# Substitutions in a minibinder against a plasmid stabilization protein

The target was a plasmid stabilization protein from Pseudomonadota.

Target sequence: MTRIELAPAFVEDFDRILDHLARHEVENPGQRLGEIIAAVEILEQNPLIGRPVANSKRELVIGRRSHGYVALYRYVHEIDTVFVLAIRSRREAGYSERDSAG

Starting binder sequence: MAKLLRRASTEDATFEIYEADPDDDPEDIEEASKKAAEDDPDLGVAEFENGNYRYKYIFIKSKIDGKDRIYIIRMRRKLR

This is the structural model for those sequences.
């Protein structure tokens, strides 16, 4: 089975998303977070499922358009490992540099 | 009981994702999370400090591919 490594930036992104969803009247906050976790599980089974982007990275779209997220990751074939690098809402999913957090 | 899915660790923090069986009898983590999530029963957050660490437990109930899934996130950060 392919290994999954969660980068520190992903953990911070997840925590930021969690804080936002928990503080606000967002619809189905548990469902949104669960979809992120389930997407990480998909990468274990299907590390090439995301779309290739620059610098040998890939993006996996999670959830619905207006409420969705994009996971940025890299698959290193030599060690059969996926590094999950970041998670952002679709609104900030361009190549922004962690806008507000940065 | 809850099964560890993923762990990420840095010098000062850990982040763990567990999956609980919906049919099992959840224990301390779910109970604390439910109490924190009175306004939203599918997301519970409990945060507290114990010793030199800050803990955050997140209870997540969702439906993935038509099946109920329960995830528990444990975050631990070193205070100083």
């Amino acid at each position: 089975m392919t290994r999954i490594e969660l980068a520190p930036a992903f953990v911070e992104d997840f925590d930021r998303i969690l804080d936002h969803l928990a503080r606000h009247e967002v619809e189905n906050p548990g469902q949104r977070l669960g979809e992120i976790i389930a997407a990480v599980e998909i990468l274990e089974q299907n590390p090439l499922i995301g779309r290739p982007v620059a610098n040998s990275k890939r993006e996996l779209v999670i959830g619905r358009r207006s409420h969705g997220y994009v996971a940025l990751y890299r698959y290193v074939h030599e060690i059969d490992t996926v590094f999950v690098l970041a998670i952002r809402s679709r609104r900030e999913a361009g190549y922004s540099e962690r806008d507000s957090a940065g | 009981m809850a099964k560890l899915l993923r762990r990420a660790s840095t010098e000062d923090a850990t982040f763990e994702i567990y999956e609980a069986d919906p049919d099992d009898d959840p224990e301390d983590i779910e109970e604390a999370s439910k109490k924190a999530a009175e306004d939203d029963p599918d997301l519970g957050v409990a945060e507290f400090e114990n010793g030199n660490y800050r803990y955050k437990y997140i209870f997540i109930k969702s439906k993935i591919d038509g099946k109920d899934r329960i995830y528990i996130i444990r975050m631990r950060r070193k205070l100083r």

All structures and effects on binding described here were computed, and are best read as plausible predictions rather than measurements.

## Round 1: K61F/K63G/R77E

On binder strand 4, K61 grazed target G30 and Q31, and K63 made a backbone hydrogen bond to Q31. On strand 5, R77 formed salt bridges with target E12 and D15. K61F/K63G/R77E ranked far lower than the starting design, which remained the parent sequence. No reliable complex was predicted. A glutamate facing two acidic residues may have been repelled, and glycine may have loosened the strand.

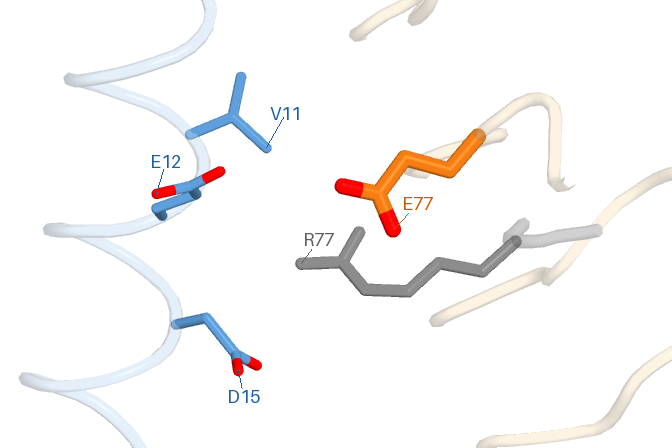
R77E beside target V11, E12 and D15, with the old side chain in gray, the new one in orange and target residues in blue. Only one of the repeated predictions is pictured each time, with dashes for its possible hydrogen bonds; only those that persist from model to model count as bonds in the text.

## Round 2: K63L/I73Y

K63L changed the binder residue bonded through its backbone to target Q31, while I73Y replaced a strand 5 isoleucine resting against target F14 and I37. The pair ranked far lower and could not be placed with confidence. Tyrosine, larger and tipped with a hydroxyl, may have fitted this hydrophobic patch poorly.

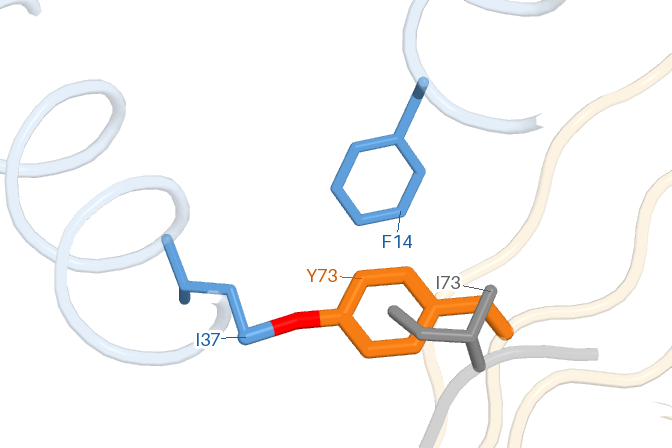
I73Y with target F14 and I37.

## Round 3: D42H/I64F/M75E

The binder's loop residue D42 lay against target G30, I64 on strand 4 against target E35 and A38, and M75 on strand 5 against target D15. With D42H/I64F/M75E, the design ranked far lower. Its docking was uncertain, but one possible cause was the carboxylate introduced beside target D15.

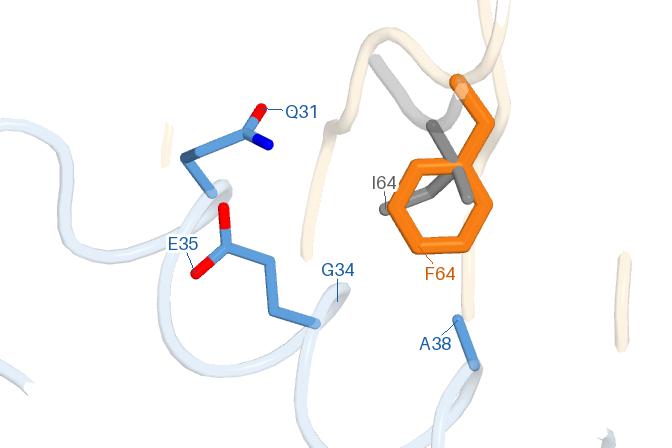
I64F laid onto the parent's pose, with target Q31, G34, E35 and A38.

## Round 4: S62A/R69K/R77E

These substitutions replaced binder S62, which touched target Q31 from strand 4, and two strand 5 arginines: R69, paired with target E41, and R77, paired with target E12 and D15. The variant ranked far lower, with no dependable binding mode. Charge reversal at position 77 was again a suspect, although it was never tested alone.

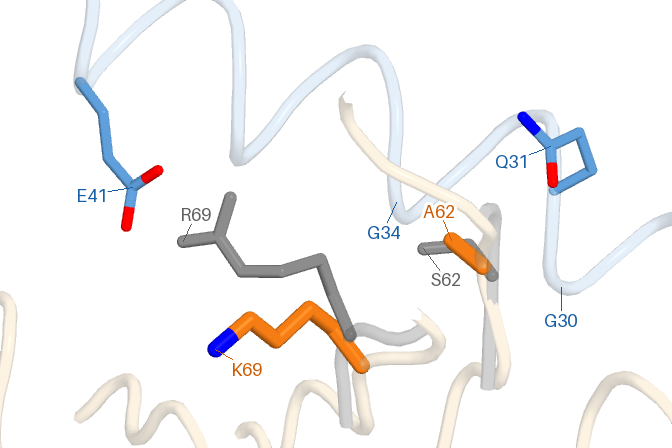
S62A/R69K laid onto the parent's pose, with target G30, Q31, G34 and E41.

## Round 5: F15L/I17R/L43I/I58L

On binder strand 2, F15 contacted target L6, V11 and F14, and I17 contacted target I37. Binder L43 on strand 3 met target L18, A22, P29 and L33, sharing L18 with I58 on strand 4. Replacing all four gave a far lower rank and left the arrangement unresolved. Burying arginine against isoleucine was probably costly, and the other substitutions may have disturbed the hydrophobic fit.

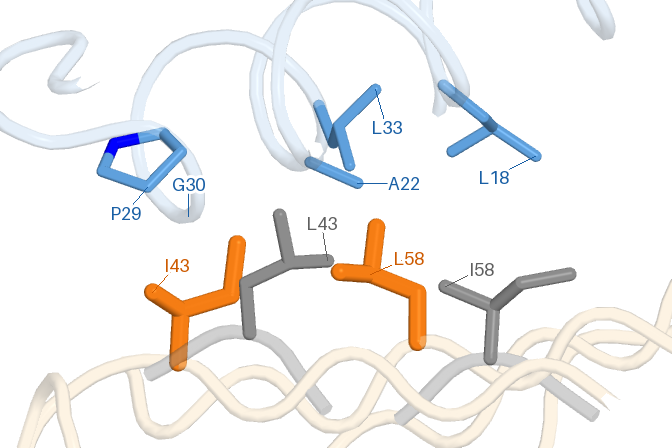
L43I/I58L among target L18, A22, P29, G30 and L33.

## Round 6: D42R/K56R/I58V/S62Y

Binder K56, on strand 4, formed salt bridges with target D15 and D19, while D42, I58 and S62 touched target G30, L18 and Q31, respectively. D42R/K56R/I58V/S62Y ranked lower than the parent sequence.

R56 kept both bridges and joined V58 against target L18, and Y62 spread over target Q31, G34, E35 and A38. However, R42 only brushed target G30, and binder D40 and I64 lost target P29 and E35, respectively. The bulkier side chains may have gained contacts at their neighbours' expense.

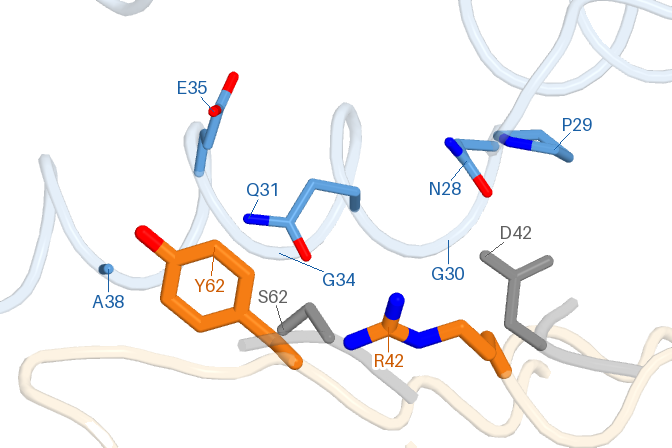
S62Y/D42R with target N28 to Q31, G34, E35 and A38.

## Round 7: D40Y/K61N/Y71K

The binder's loop residue D40 rested on target P29, K61 skimmed target G30 and Q31, and Y71 on strand 5 covered target G34 and I37. The triple substitution ranked far lower and yielded no convincing complex. Glycine leaves a shallow hollow on a helix, which a flat ring may have covered better than lysine could.

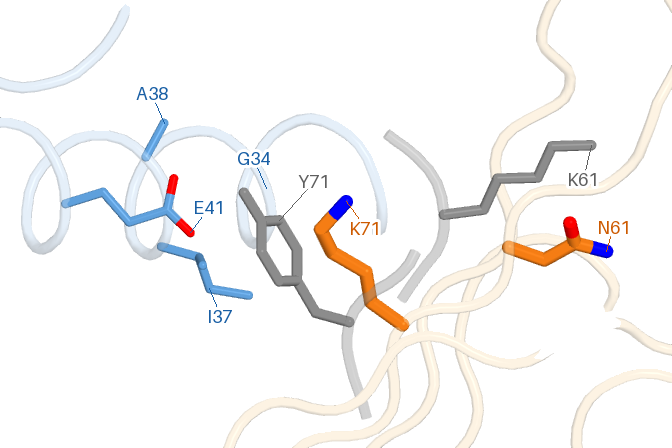
Y71K/K61N with target G34, I37, A38 and E41.

## Round 8: L5D/K56Y/I58T/R69E

Binder L5, on strand 1, lay just within reach of target E41, the salt bridge partner of binder R69. K56 paired with target D15 and D19, and I58 touched target L18. Substituting all four ranked the design far lower, without a trustworthy structure. Removing two positive charges and adding two negative ones probably suited this acidic surface poorly.

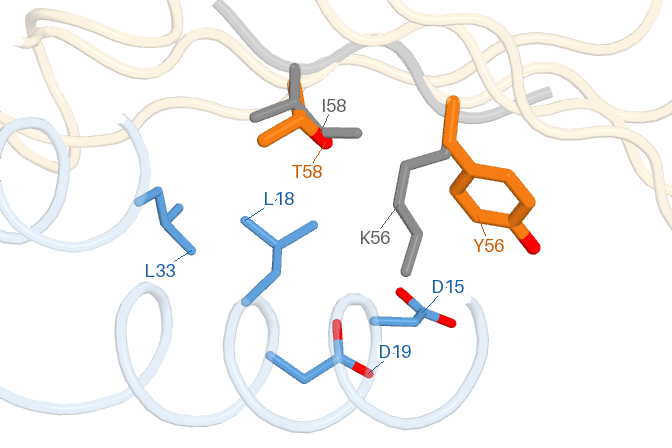
K56Y/I58T laid onto the parent's pose, with target D15, L18, D19 and L33.

## Round 9: R6F/D23G

On binder strand 1, R6 lay against target I4 and L6 and formed a salt bridge with E44. Binder D23, in a loop, had no consistent target contact. R6F/D23G ranked higher and became the parent sequence.

F6 settled against target I4, V40, E41 and E44, while binder D40 lost target P29 and I73 lost target I37. Covering hydrophobic side chains and the carbon stems of two glutamates may have been worth more than the salt bridge, although a contribution from D23G could not be excluded.

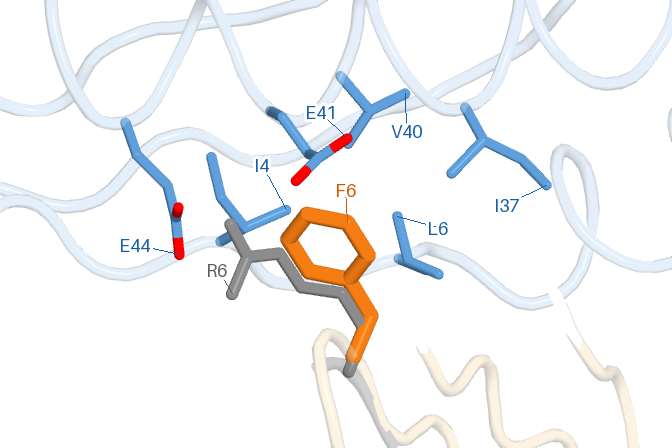
R6F with target I4, L6, I37, V40, E41 and E44.

## Round 10: I17L/K63N/Y71I/I73Y

Binder Y71 now hydrogen bonded to target E41 besides covering G34 and I37. I17 touched target I37, I73 touched target F14, and K63 kept its backbone bond to target Q31. The variant carrying I17L/K63N/Y71I/I73Y ranked far lower.

The binder shifted: L17 moved to target F14, N63 disengaged, and I71 hardly reached target I37. Y73 met target F14, D15 and L18, hydrogen bonding to D15, but binder F6 lost target E41 and E44, and F15 lost target L6. Moving the ring from position 71 to 73 may have tilted the sheet out of its fit.

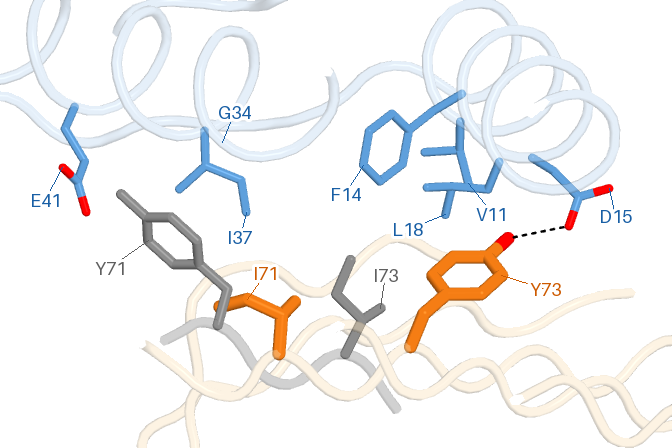
I73Y/Y71I with target V11, F14, D15, L18, G34, I37 and E41.

## Round 11: T10M/I73V/M75I

Binder T10, on strand 1, touched target P8, while I73 and M75 touched target F14 and D15, respectively. T10M/I73V/M75I ranked about level with the parent sequence and was not retained. M10 added target V11, and V73 and I75 kept their partners. That gain was perhaps offset as binder F6, D42 and R77 lost target E44, G30 and E12, respectively.

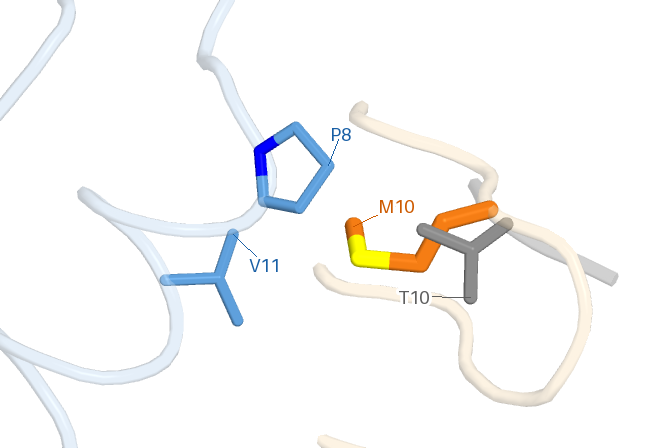
T10M beside target P8 and V11.

## Round 12: T10M/E30D/I58A/I73V

T10M and I73V, facing target P8 and F14, recurred alongside I58A, facing target L18, and E30D, in a binder loop without lasting target contact. This combination ranked higher, and all four substitutions were carried forward.

M10 again spanned target P8 and V11, A58 and V73 kept their partners, and D30 stayed unengaged. Binder L43 gained target L21, while D42 lost its packing against target G30. The small alanine may have let the helix sit closer. The difference from round 11 could, however, also have come from E30D or from keeping M75.

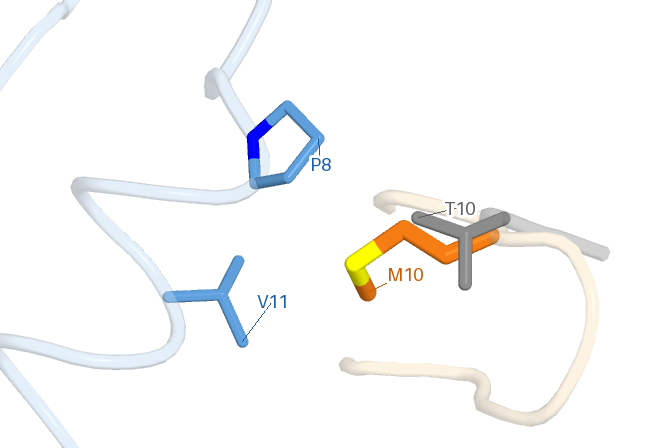
T10M with target P8 and V11.

## Round 13: L5D/F15T/A58Q/Y71I

Binder L5 now rested on target E41, F15 on target L6, V11 and F14, and A58 on target L18. Y71 engaged target G34, I37 and E41. Changing all four produced a far lower rank and no credible placement. Losing two aromatic rings and setting aspartate beside a glutamate were both plausible causes.

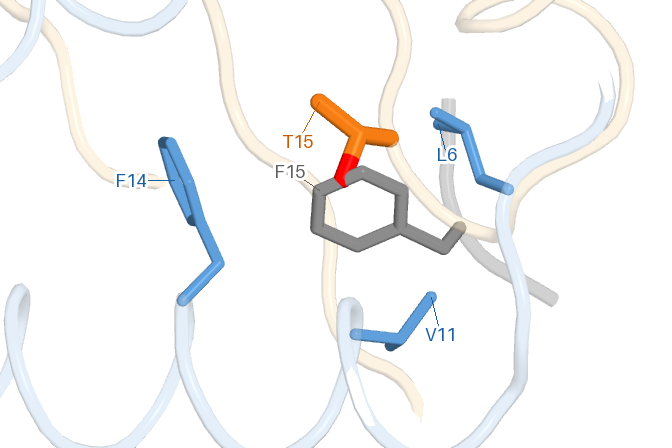
F15T laid onto the parent's pose, with target L6, V11 and F14.

## Round 14: D42E/K56N/I60R

Binder D42 touched target N28 and P29 and hydrogen bonded to the G30 backbone. On strand 4, K56 bridged target D15 and D19, and I60 lay against target G30 and L33. D42E/K56N/I60R ranked far lower, and its orientation was undetermined. Arginine may have crowded the nonpolar site, while neutral asparagine could not sustain the salt bridges.

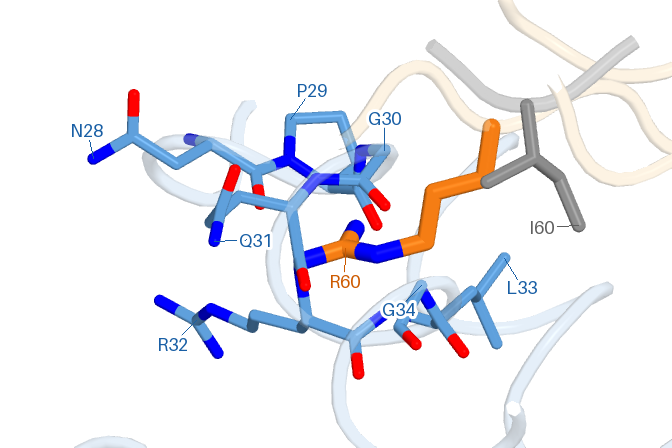
I60R laid onto the parent's pose, with target N28 to G34.

## Round 15: F15L/L43A/K63R

Two substitutions shrank hydrophobic binder residues: F15, against target L6, V11 and F14, and L43, against target L18, L21, A22, P29 and L33. The third replaced K63, bonded to target Q31. Together they ranked far lower.

L15 lost target L6 and A43 reached only target L21, whereas R63 preserved the backbone bond. Binder V45 gained target L21 and A22, but D42 lost target P29 and A58 lost target L18. Underfilled hydrophobic sites seemed the likeliest explanation.

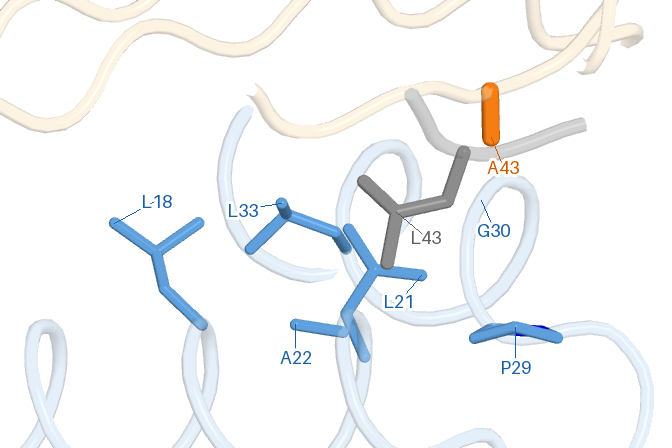
L43A among target L18, L21, A22, P29, G30 and L33.

## Round 16: F6L/I64M

Binder F6 covered target I4, V40, E41 and E44, and I64 touched target E35 and A38. F6L/I64M ranked lower. The leucine kept only target I4 and V40, M64 traded target A38 for G34, and binder L5 lost target E41. This suggested that position 6 benefited from a ring's breadth, though the two substitutions were not separated.

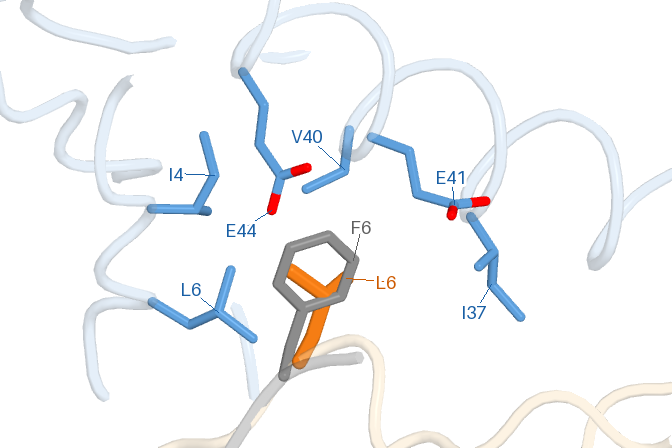
F6L with target I4, L6, I37, V40, E41 and E44.

## Round 17: F15Q/I17V/V45A

Binder F15 sat against target L6, V11 and F14, and I17 against target I37, while V45 on strand 3 only brushed target L18 and A22. Replacing them left the design ranked far lower.

V17 and A45 behaved much like their predecessors, but Q15 retained only target V11, and binder L43 lost target L18. New contacts from binder F6 to target L6, and from D42 and S62 to target G30, apparently could not compensate. The missing ring at position 15 was the most likely cause.

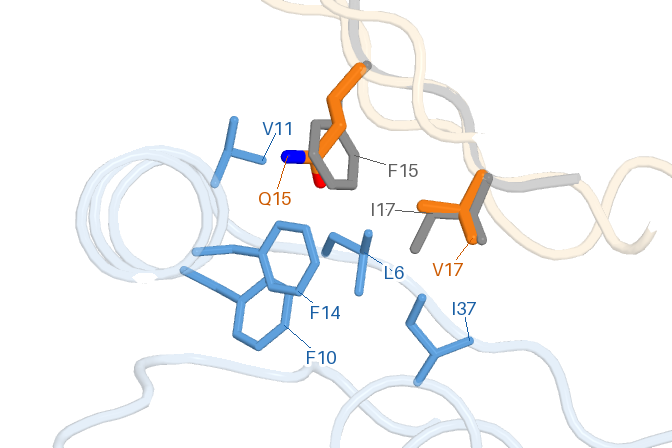
F15Q/I17V with target L6, F10, V11, F14 and I37.

## Round 18: F6Y/I17P/K56M/K61R

Binder F6 lay over target I4, V40, E41 and E44, and I17 on target I37. K56 paired with target D15 and D19, and K61 grazed target G30 and Q31. The four substitutions ranked far lower and gave no reliable complex. Proline, lacking a backbone amide hydrogen, may have disrupted strand 2, and methionine removed a complementary charge.

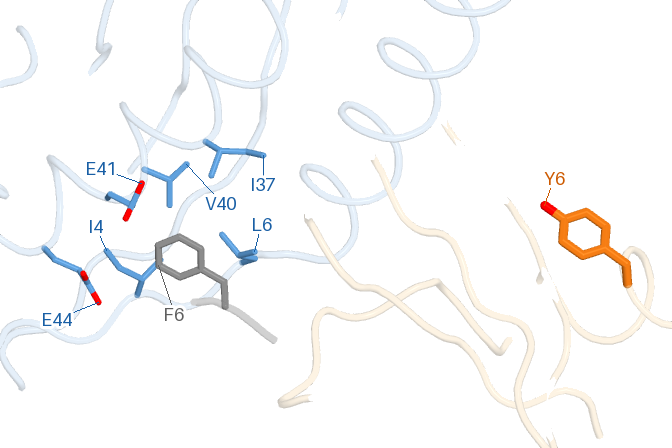
F6Y laid onto the parent's pose, with target I4, L6, I37, V40, E41 and E44.

## Round 19: L5R/K61Y/K63R

Binder L5 rested on target E41, K61 made glancing contact with target G30 and Q31, and K63 bonded through its backbone to Q31. L5R/K61Y/K63R ranked higher and was kept.

R5 stayed against target E41 and formed salt bridges with E41 and E44. Y61 made a hydrogen bond between its backbone and that of target Q31, R63 kept the existing bond, and binder Y71 gained packing against target E41. Charge complementarity and a better seated strand 4 may both have contributed.

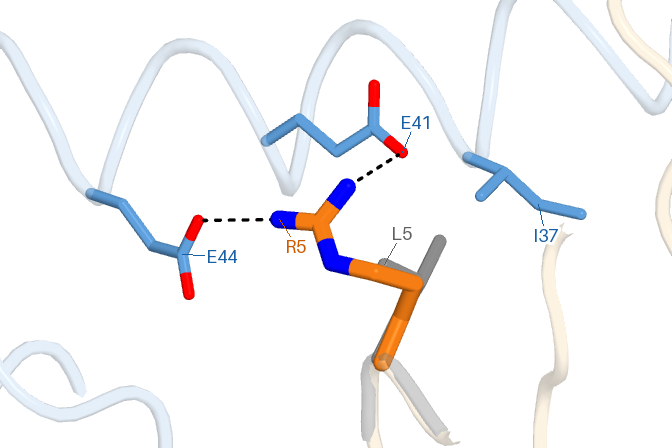
L5R with target I37, E41 and E44.

## The final design and what the predictions favored

The best design, from round 19, carried L5R/R6F/T10M/D23G/E30D/I58A/K61Y/K63R/I73V. It ranked far higher than the start, with a confidently predicted interface.

Final binder sequence: MAKLRFRASMEDATFEIYEADPGDDPEDIDEASKKAAEDDPDLGVAEFENGNYRYKYAFIYSRIDGKDRIYIVRMRRKLR

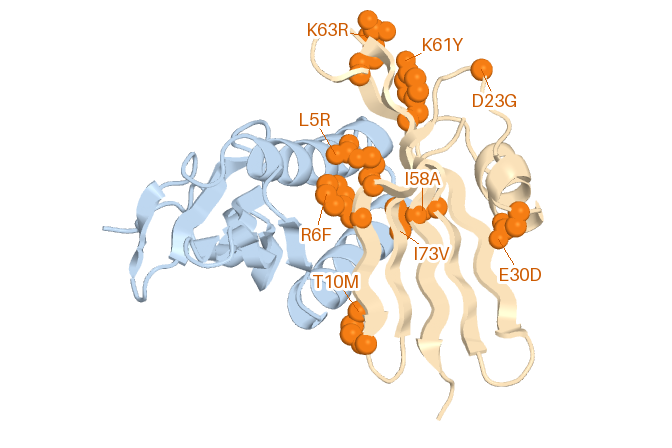
The final complex, with the target in pale blue, the binder in pale orange and side chains that differ from the start as orange spheres.

Because substitutions always came in groups, the preferences of individual positions remained inferences. The predictions favored a sheet with a hydrophobic centre laid across the target's helices. Binder F6 covered target I4 and V40, F15 covered target L6, V11 and F14, and Y71 covered target G34 and I37. Binder L43 filled the site between target L18 and L33, supported by nonpolar I17 and I60. Methionine at binder position 10 reached target V11, and small side chains sufficed at 58 and 73.

Around this centre, the predictions favored positive charges facing the target's acids: binder R5 and R69 at target E41, with R5 also reaching E44, and binder K56 and R77 at target D15, with K56 also reaching D19. Binder positions 61 and 63 held target Q31 through backbone hydrogen bonds. Lower predicted ranks accompanied acidic residues at binder positions 5, 69, 75 or 77, loss of charge at 56, arginine at 17 or 60, proline at 17, tyrosine at 73, a smaller residue at 43, and removal of the rings at 6, 15 or 71.